# A nanobody against the strands and helix of an ACT domain

A phenylalanine on a β-strand marked the binding site on the target, an ACT domain-containing protein. The site also took in a serine-bearing strand, several loop residues and the charged end of a helix. All structures were computed, and each verdict reflects a prediction about the interface, not an affinity measurement.

Target sequence: MIIKQLSIFLENKSGRLTEVTAVLGKNNINITALSVADTSEYGILRLIVSSPEKAVELLKEAGFSVSLTNVICIVVPHKPGALYKALEIFSKENISIEYMYAFEMNGKASVIMKVTDIDSSISILKKHKLELLKANDVYTI

Starting nanobody, numbered sequentially along the chain: QLQLVESGGGLVQAGGSMRLSCAASRNIGSFTVGWHRQAPGKQRELVAKIDGKRANYADSVKGRFTISRDNTKNTVYLQMNSLKVEDTAVYYCAALDLERFTPYWGQGTQVTVSS

Backbone model:
Amino acid sequence: MIIKQLSIFLENKSGRLTEVTAVLGKNNINITALSVADTSEYGILRLIVSSPEKAVELLKEAGFSVSLTNVICIVVPHKPGALYKALEIFSKENISIEYMYAFEMNGKASVIMKVTDIDSSISILKKHKLELLKANDVYTI
Amino acid sequence: QLQLVESGGGLVQAGGSMRLSCAASRNIGSFTVGWHRQAPGKQRELVAKIDGKRANYADSVKGRFTISRDNTKNTVYLQMNSLKVEDTAVYYCAALDLERFTPYWGQGTQVTVSS
Repeated sequence: MIIKQLSIFLENKSGRLTEVTAVLGKNNINITALSVADTSEYGILRLIVSSPEKAVELLKEAGFSVSLTNVICIVVPHKPGALYKALEIFSKENISIEYMYAFEMNGKASVIMKVTDIDSSISILKKHKLELLKANDVYTI
Repeated sequence: QLQLVESGGGLVQAGGSMRLSCAASRNIGSFTVGWHRQAPGKQRELVAKIDGKRANYADSVKGRFTISRDNTKNTVYLQMNSLKVEDTAVYYCAALDLERFTPYWGQGTQVTVSS
């Protein structure tokens, strides 16, 4: 249930994103999902990729500041109110969400989430019968 | 919280050498640490960084600059040799917390290379 996300520090924002995708592409690493968090001073590129440990080493060798961040992925139906119902559980159980981003997979919304206490959060969400993707289901496409 | 304080900047003649130091307020052994610079009217650029034992350098400084750190002193160094007028800039120490992915910056130290 713990998914390894790439977190990549973008010191200068111009051109570095293209370089990241070039490194991954040359090494046959697919990107399932991405998000860019940007400030006036730097950017953070967040990626879900097919081979996260391999990707980290390749990007470090290419000179990027990169690490693996533990995240979860919940699956919600593509219906009005489905995300609200899922997030209501997080609120009731005091699970803090640091950030999230979504992608579509198999006609459903898949939501990547960084939560403060991941092990306890996984336990709580399973008790509420929320669908959590396994890491291999997210890495493969 | 982490504080970074640069020192060692100043005036140096072209062809000369200078060593910058960056003192951290706590242990930074697990951080990616580095140096950036900003010349007047230009954007801040990465000069050098070190992650574990892996060092990376901008092409403009390769072979002339060396980054190192002493984790027992919580200090990062930039040895600058064969200095050029083009190296004139404010140099900033940076540290990135790889666990929380949080960047920290120093206040900068001026390096001026005269011809």

In the starting model, the binder's CDR3 gathered L96, F101 and P103 around target F9. From CDR2, K49 reached target E11, G63 and S65, while D51 and R54 formed salt bridges with target K60 and E57, respectively. Each trial mutated the best design so far, the incumbent, and was compared with it.

## CDR3 and the target strands

Trial 1 introduced L98→M and P103→R in CDR3, and predicted binding was stronger. M98 kept leucine's backbone hydrogen bond to target S67 and also lay along S65, V66 and S67. R103 gave up proline's contact with target Y42, stayed against F9 and formed a salt bridge with E11, which binder K49 relinquished. Either the added packing or the new charge pairing could have helped, and both mutations were carried forward.

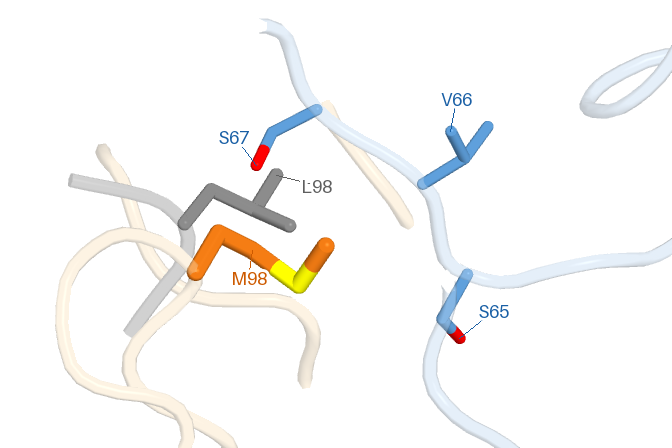
L98→M beside target S65, V66 and S67, with the old side chain in gray, the new in orange and target residues in blue. These views use one predicted model apiece and draw its polar contacts as dashes; a bond that most other predictions lack is treated as absent in the text.

## Polar contacts along the helix and loops

With D51→W and N56→Y in CDR2, trial 2 gave far weaker predicted binding. D51 had paired with target K60, whereas N56 had only grazed K60 and G63. The variant could not be placed reliably, so its contacts were unknown, although exchanging a charge partner for a bulky indole was a plausible cost.

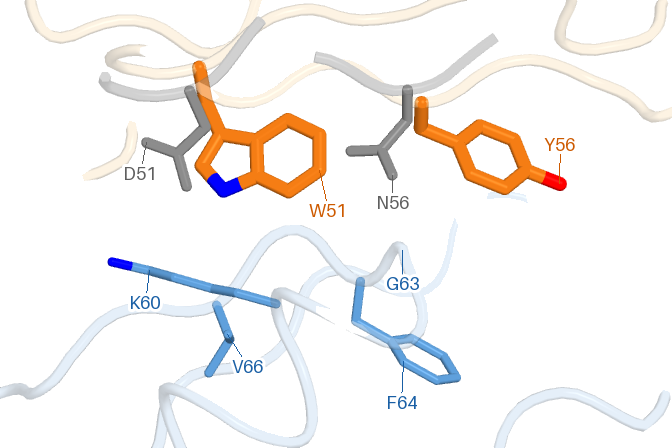
D51→W and N56→Y with target K60, G63, F64 and V66.

Trial 3 combined K49→Q and R54→E, and predicted binding fell sharply. K49 had hydrogen-bonded to target S65 and the backbone of G63, and R54 had paired with target E57. No dependable pose emerged. Glutamine may have been too short to replace lysine, and glutamate may have been repelled by the helix's E57 and E61.

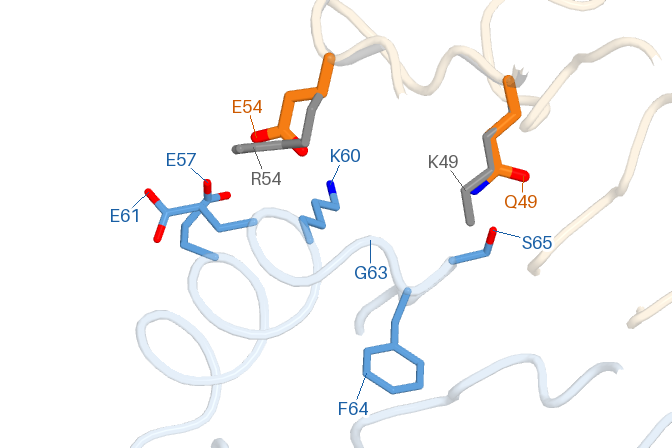
K49→Q and R54→E, overlaid on the incumbent's pose, near target E57, K60, E61, G63 and S65.

K49→H and R103→H, in trial 4, also left predicted binding much weaker. The model settled on no clear arrangement. Histidine is shorter than either original residue and mostly uncharged, so it probably struggled to reproduce K49's hydrogen bonds or R103's salt bridge with target E11.

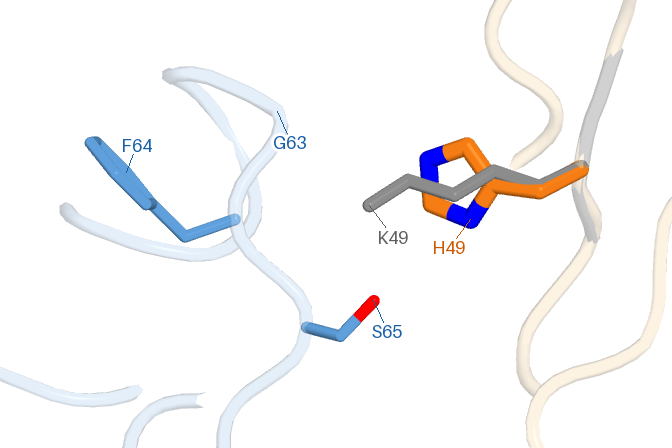
K49→H, overlaid on the incumbent's pose, near target G63, F64 and S65.

Trial 5 made M98→Q and R103→Y, greatly weakening predicted binding. Glutamine put a polar amide where methionine had covered the target strand at S65 to S67, and tyrosine offered no charge to target E11. Either could have mattered, but no trustworthy complex was available to distinguish them.

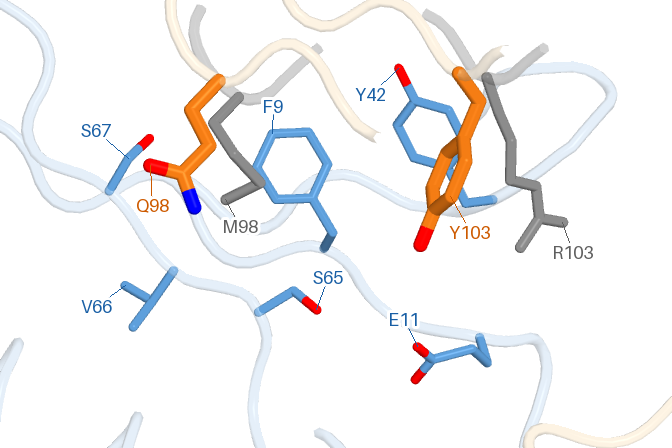
M98→Q and R103→Y with target F9, E11, Y42 and S65 to S67.

Trial 6 paired T32→E in CDR1 with R54→Y in CDR2, and predicted binding became far stronger. Threonine had only brushed target S65, whereas the longer glutamate rested against it and made a hydrogen bond. Y54 lost the salt bridge with target E57 but remained against K60 and E61, and binder D51 added packing against K60. Meanwhile, binder F101 lost a backbone hydrogen bond to target Y42, and R103 left target F9. Closer engagement of S65 and the helix may have outweighed these losses, though neither mutation was tested alone. Both entered the incumbent.

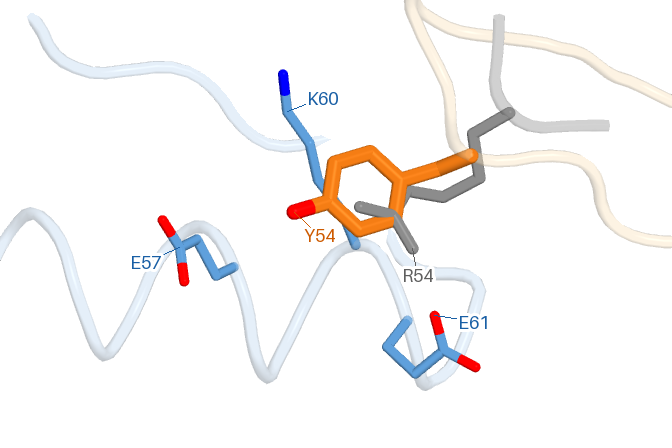
R54→Y beside target E57, K60 and E61.

## The hydrophobic patch at F9

In trial 7, the CDR3 mutations L96→S and F101→W made predicted binding far weaker. Leucine had leaned on target F9, but serine found no lasting contact. Tryptophan retained target S7, F9 and I44, adding I8 and a backbone hydrogen bond to Y42. Lost cover over F9 was the more evident explanation, although the larger ring could have carried its own cost.

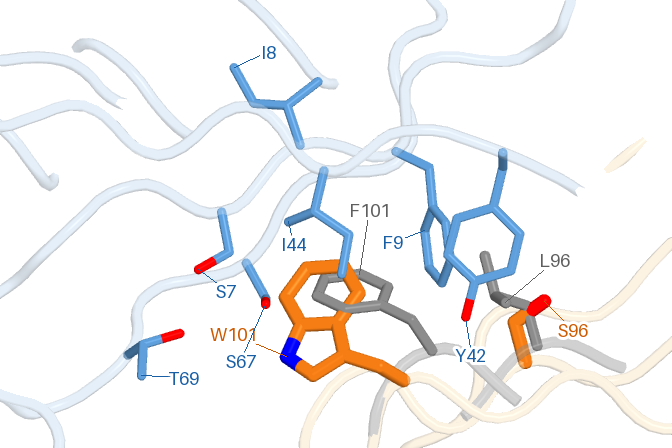
L96→S and F101→W with target S7, I8, F9, Y42 and I44.

Trial 8 tested K49→F with F101→D and produced a large drop in predicted binding. The binder's placement became uncertain. Phenylalanine could not supply lysine's side-chain hydrogen bonds, and aspartate brought a charge to a position that had faced target F9 and I44, where burying it would probably be costly.

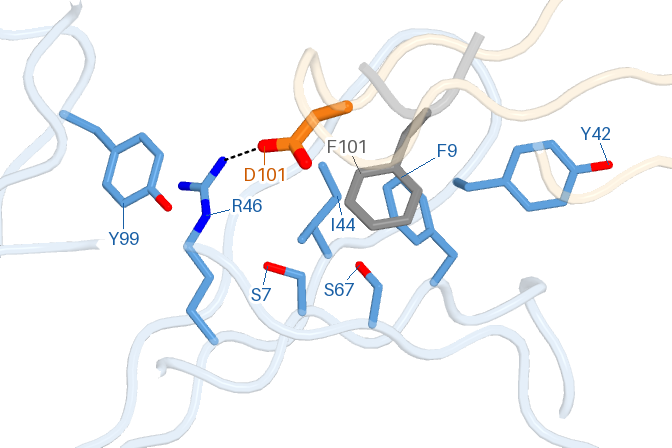
F101→D with target S7, F9, Y42, I44 and R46.

## From the helix to S65

V33→M and N56→Y left predicted binding essentially unchanged in trial 9. Position 33, in CDR1, had no stable target contact with either side chain. Y56 added target A62 to the existing contact with G63, while binder D51 lost its packing against target K60. These small shifts may have cancelled, and the incumbent was retained.

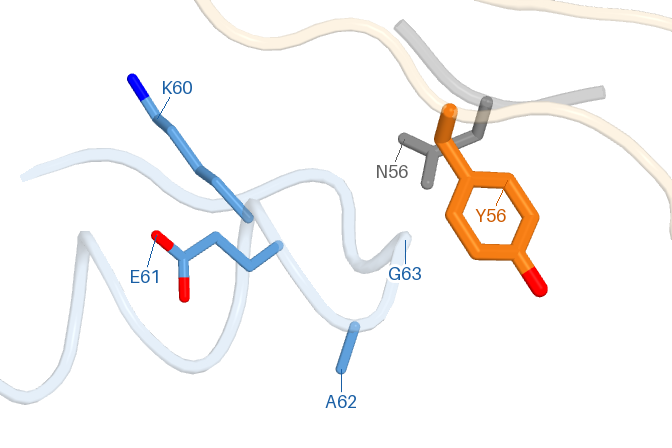
N56→Y beside target K60, E61, A62 and G63.

Trial 10 shortened two side chains through E32→S and K49→T, and predicted binding was much weaker. S32 still hydrogen-bonded to target S65 but no longer packed against it, and T49 lost the bonds to both G63 and S65. Binder Y54, F101 and R103 gained contacts with target E57, Y42 and F9, respectively. Their failure to compensate suggested that the hold around S65 mattered more.

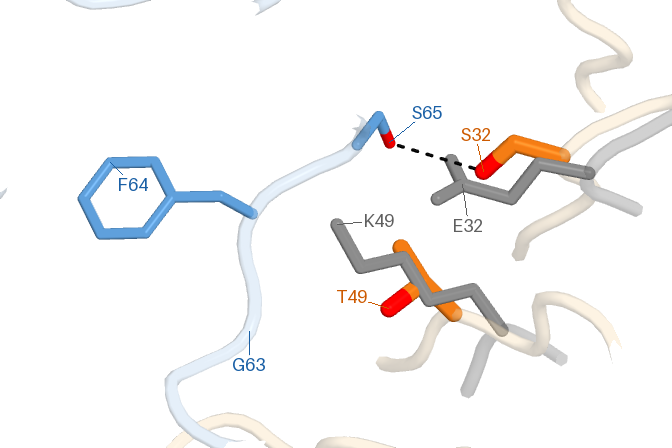
E32→S and K49→T with target G63, F64 and S65.

Trial 11 joined V33→M to Y54→F, with little change in predicted binding. M33 again made no persistent contact. F54 kept tyrosine's packing against target K60 and E61 and added E57, suggesting that the hydroxyl was dispensable. Neither mutation was adopted.

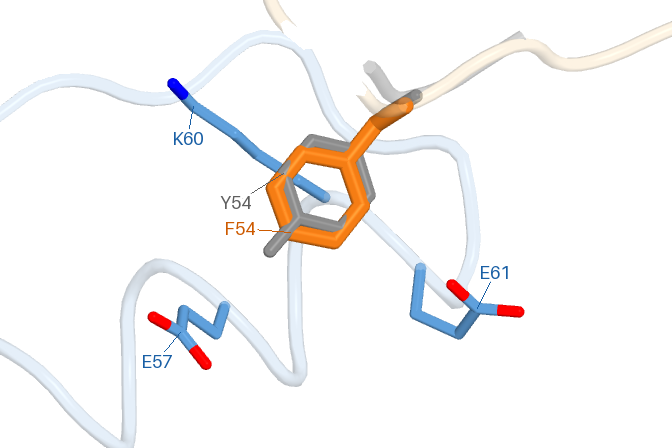
Y54→F beside target E57, K60 and E61.

When trial 12 combined Y54→F and N56→Y, predicted binding again stayed about level. The rings added contacts with target E57 and A62, respectively, but touching more of the helix brought no evident benefit, and the incumbent stood.

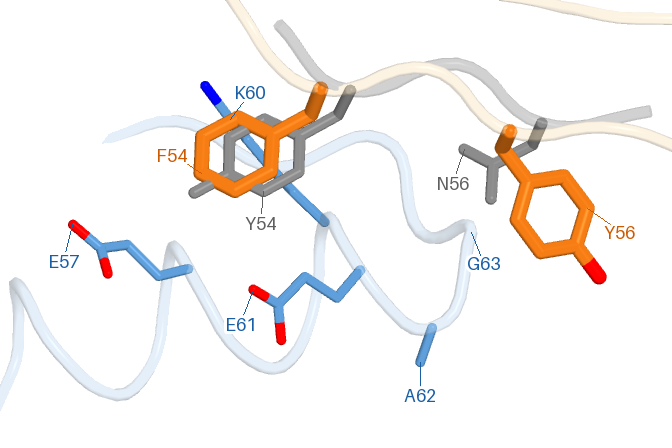
Y54→F and N56→Y with target E57 and K60 to G63.

Trial 13, carrying E32→Y and Y54→D, had far weaker predicted binding. No credible pose was obtained. Aspartate removed the ring that had lain against target K60 and E61 and may have been repelled by the helix's glutamates, while tyrosine may have fitted poorly beside target S65.

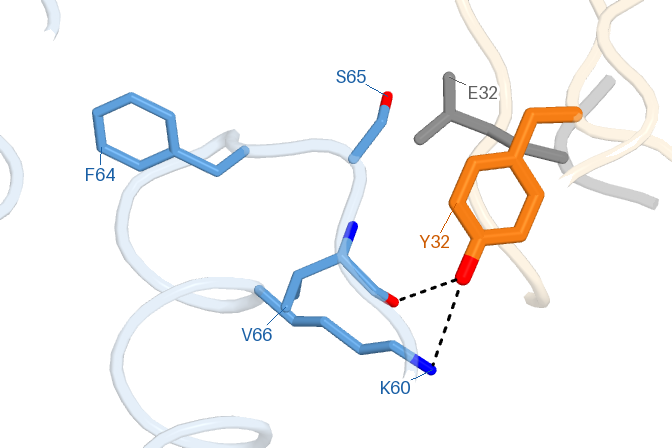
E32→Y with target K60, F64, S65 and V66.

In trial 14, E32→Y was paired with R103→N, and predicted binding weakened greatly. Y32 stayed against target S65 but hydrogen-bonded to the backbone of V66 instead. N103 lost the salt bridge and only skimmed target F9 and E11. Binder M98 gained contact with target F9 but lost its backbone bond to S67. The disruption of several polar links probably contributed, though the two mutations' effects could not be separated.

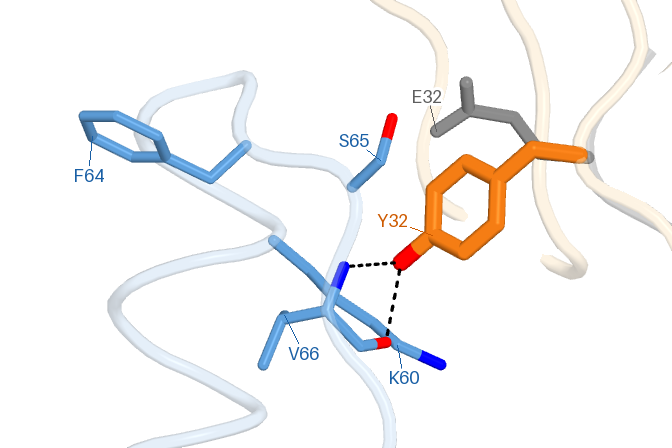
E32→Y near target K60 and F64 to V66.

## The space between F9 and S65

Trial 15 made Y54→G and L96→F, and far weaker predicted binding followed. The complex could not be modelled with confidence. Glycine left no side chain to rest on the target helix, and phenylalanine may have crowded the space that leucine had occupied against target F9.

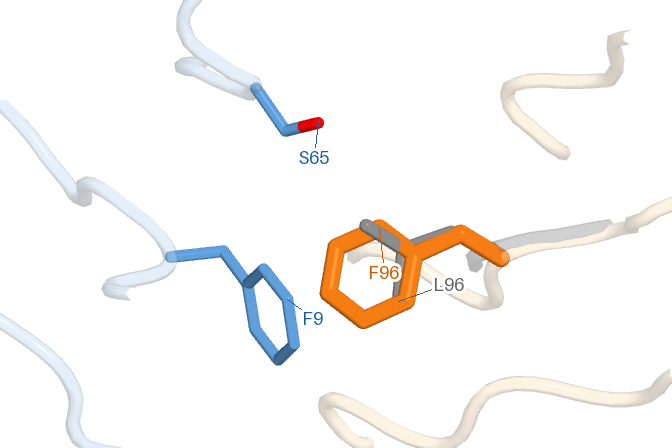
L96→F with target F9 and S65.

L96→T and F101→I gave weaker predicted binding in trial 16. T96 still met target F9, and I101 kept S7, F9 and I44 while adding a backbone hydrogen bond to Y42. Binder R103 also regained target F9. The contacts did not explain the decline, although the smaller, β-branched side chains may have fitted less closely.

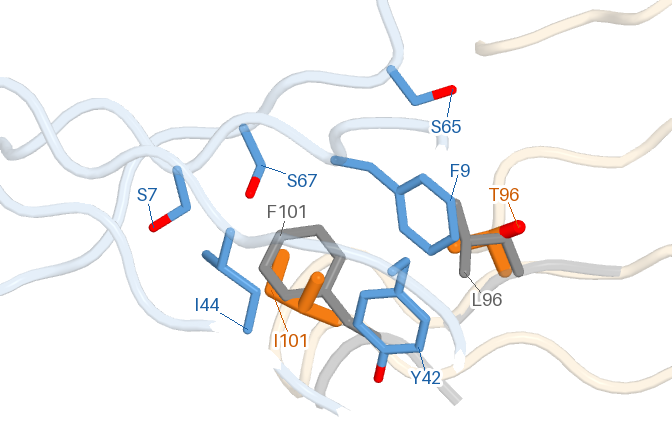
L96→T and F101→I with target S7, F9, Y42, I44 and S65.

After K49→H and L96→Y in trial 17, predicted binding was much weaker. With no reliable pose, the causes could only be inferred. Histidine may have fallen short of target G63 and S65, and tyrosine may have been too large for leucine's place against target F9.

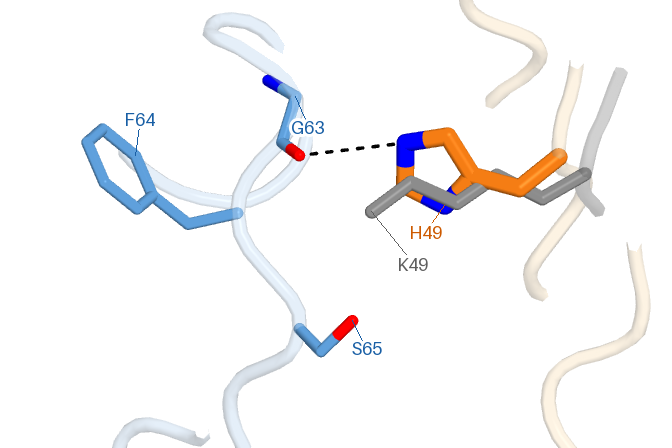
K49→H with target G63, F64 and S65.

Trial 18 introduced E32→R and L96→E, which weakened predicted binding substantially. R32 preserved both the packing and the hydrogen bond at target S65. E96 touched target F9 and bonded to S65, but its carboxylate lay close to that of target E11. This repulsion, together with a charge beside an aromatic face, may have outweighed contacts gained by binder Y54, M98 and F101. The charge reversal at position 32 could also have contributed.

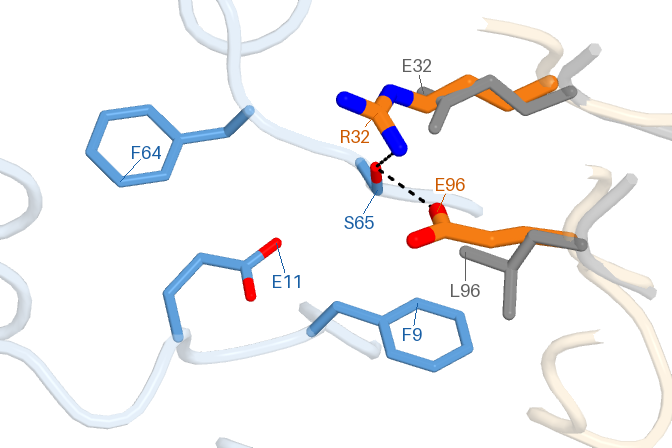
E32→R and L96→E with target F9, E11, F64 and S65.

## The whole interface

The best design came from trial 6 and carried T32→E, R54→Y, L98→M and P103→R. Its predicted binding was far stronger than that of the starting nanobody, although confidence in the modelled interface was only moderate.

Final sequence: QLQLVESGGGLVQAGGSMRLSCAASRNIGSFEVGWHRQAPGKQRELVAKIDGKYANYADSVKGRFTISRDNTKNTVYLQMNSLKVEDTAVYYCAALDMERFTRYWGQGTQVTVSS

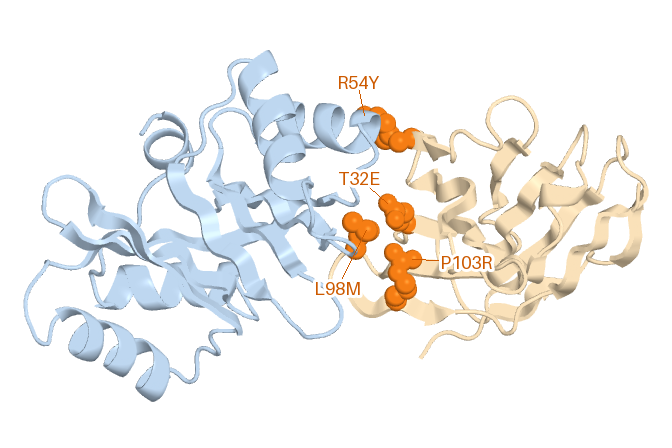
The final complex, with the target in pale blue, the binder in pale orange and side chains that differ from the start as orange spheres.

Because mutations always came in pairs, the preferences at single positions remained inferences. Around target F9, the predictions favored hydrophobic binder residues: leucine at 96 and phenylalanine at 101, which also covered target S7 and I44. Around target S65, they favored long side chains, with binder E32 and K49 supplying hydrogen bonds and M98 lying along the strand. They also favored complementary charges, binder R103 for target E11 and binder D51 for target K60. At binder position 54, either tyrosine or phenylalanine suited the helix, while enlarging positions 33 and 56 made little difference.

The predictions disfavored every variant that replaced binder K49 or L96, and every one that removed R103. They also argued against a small polar residue or an aromatic ring at binder position 96, and against an acidic side chain at 54, 96 or 101, where it would face the target's glutamates or its hydrophobic patch.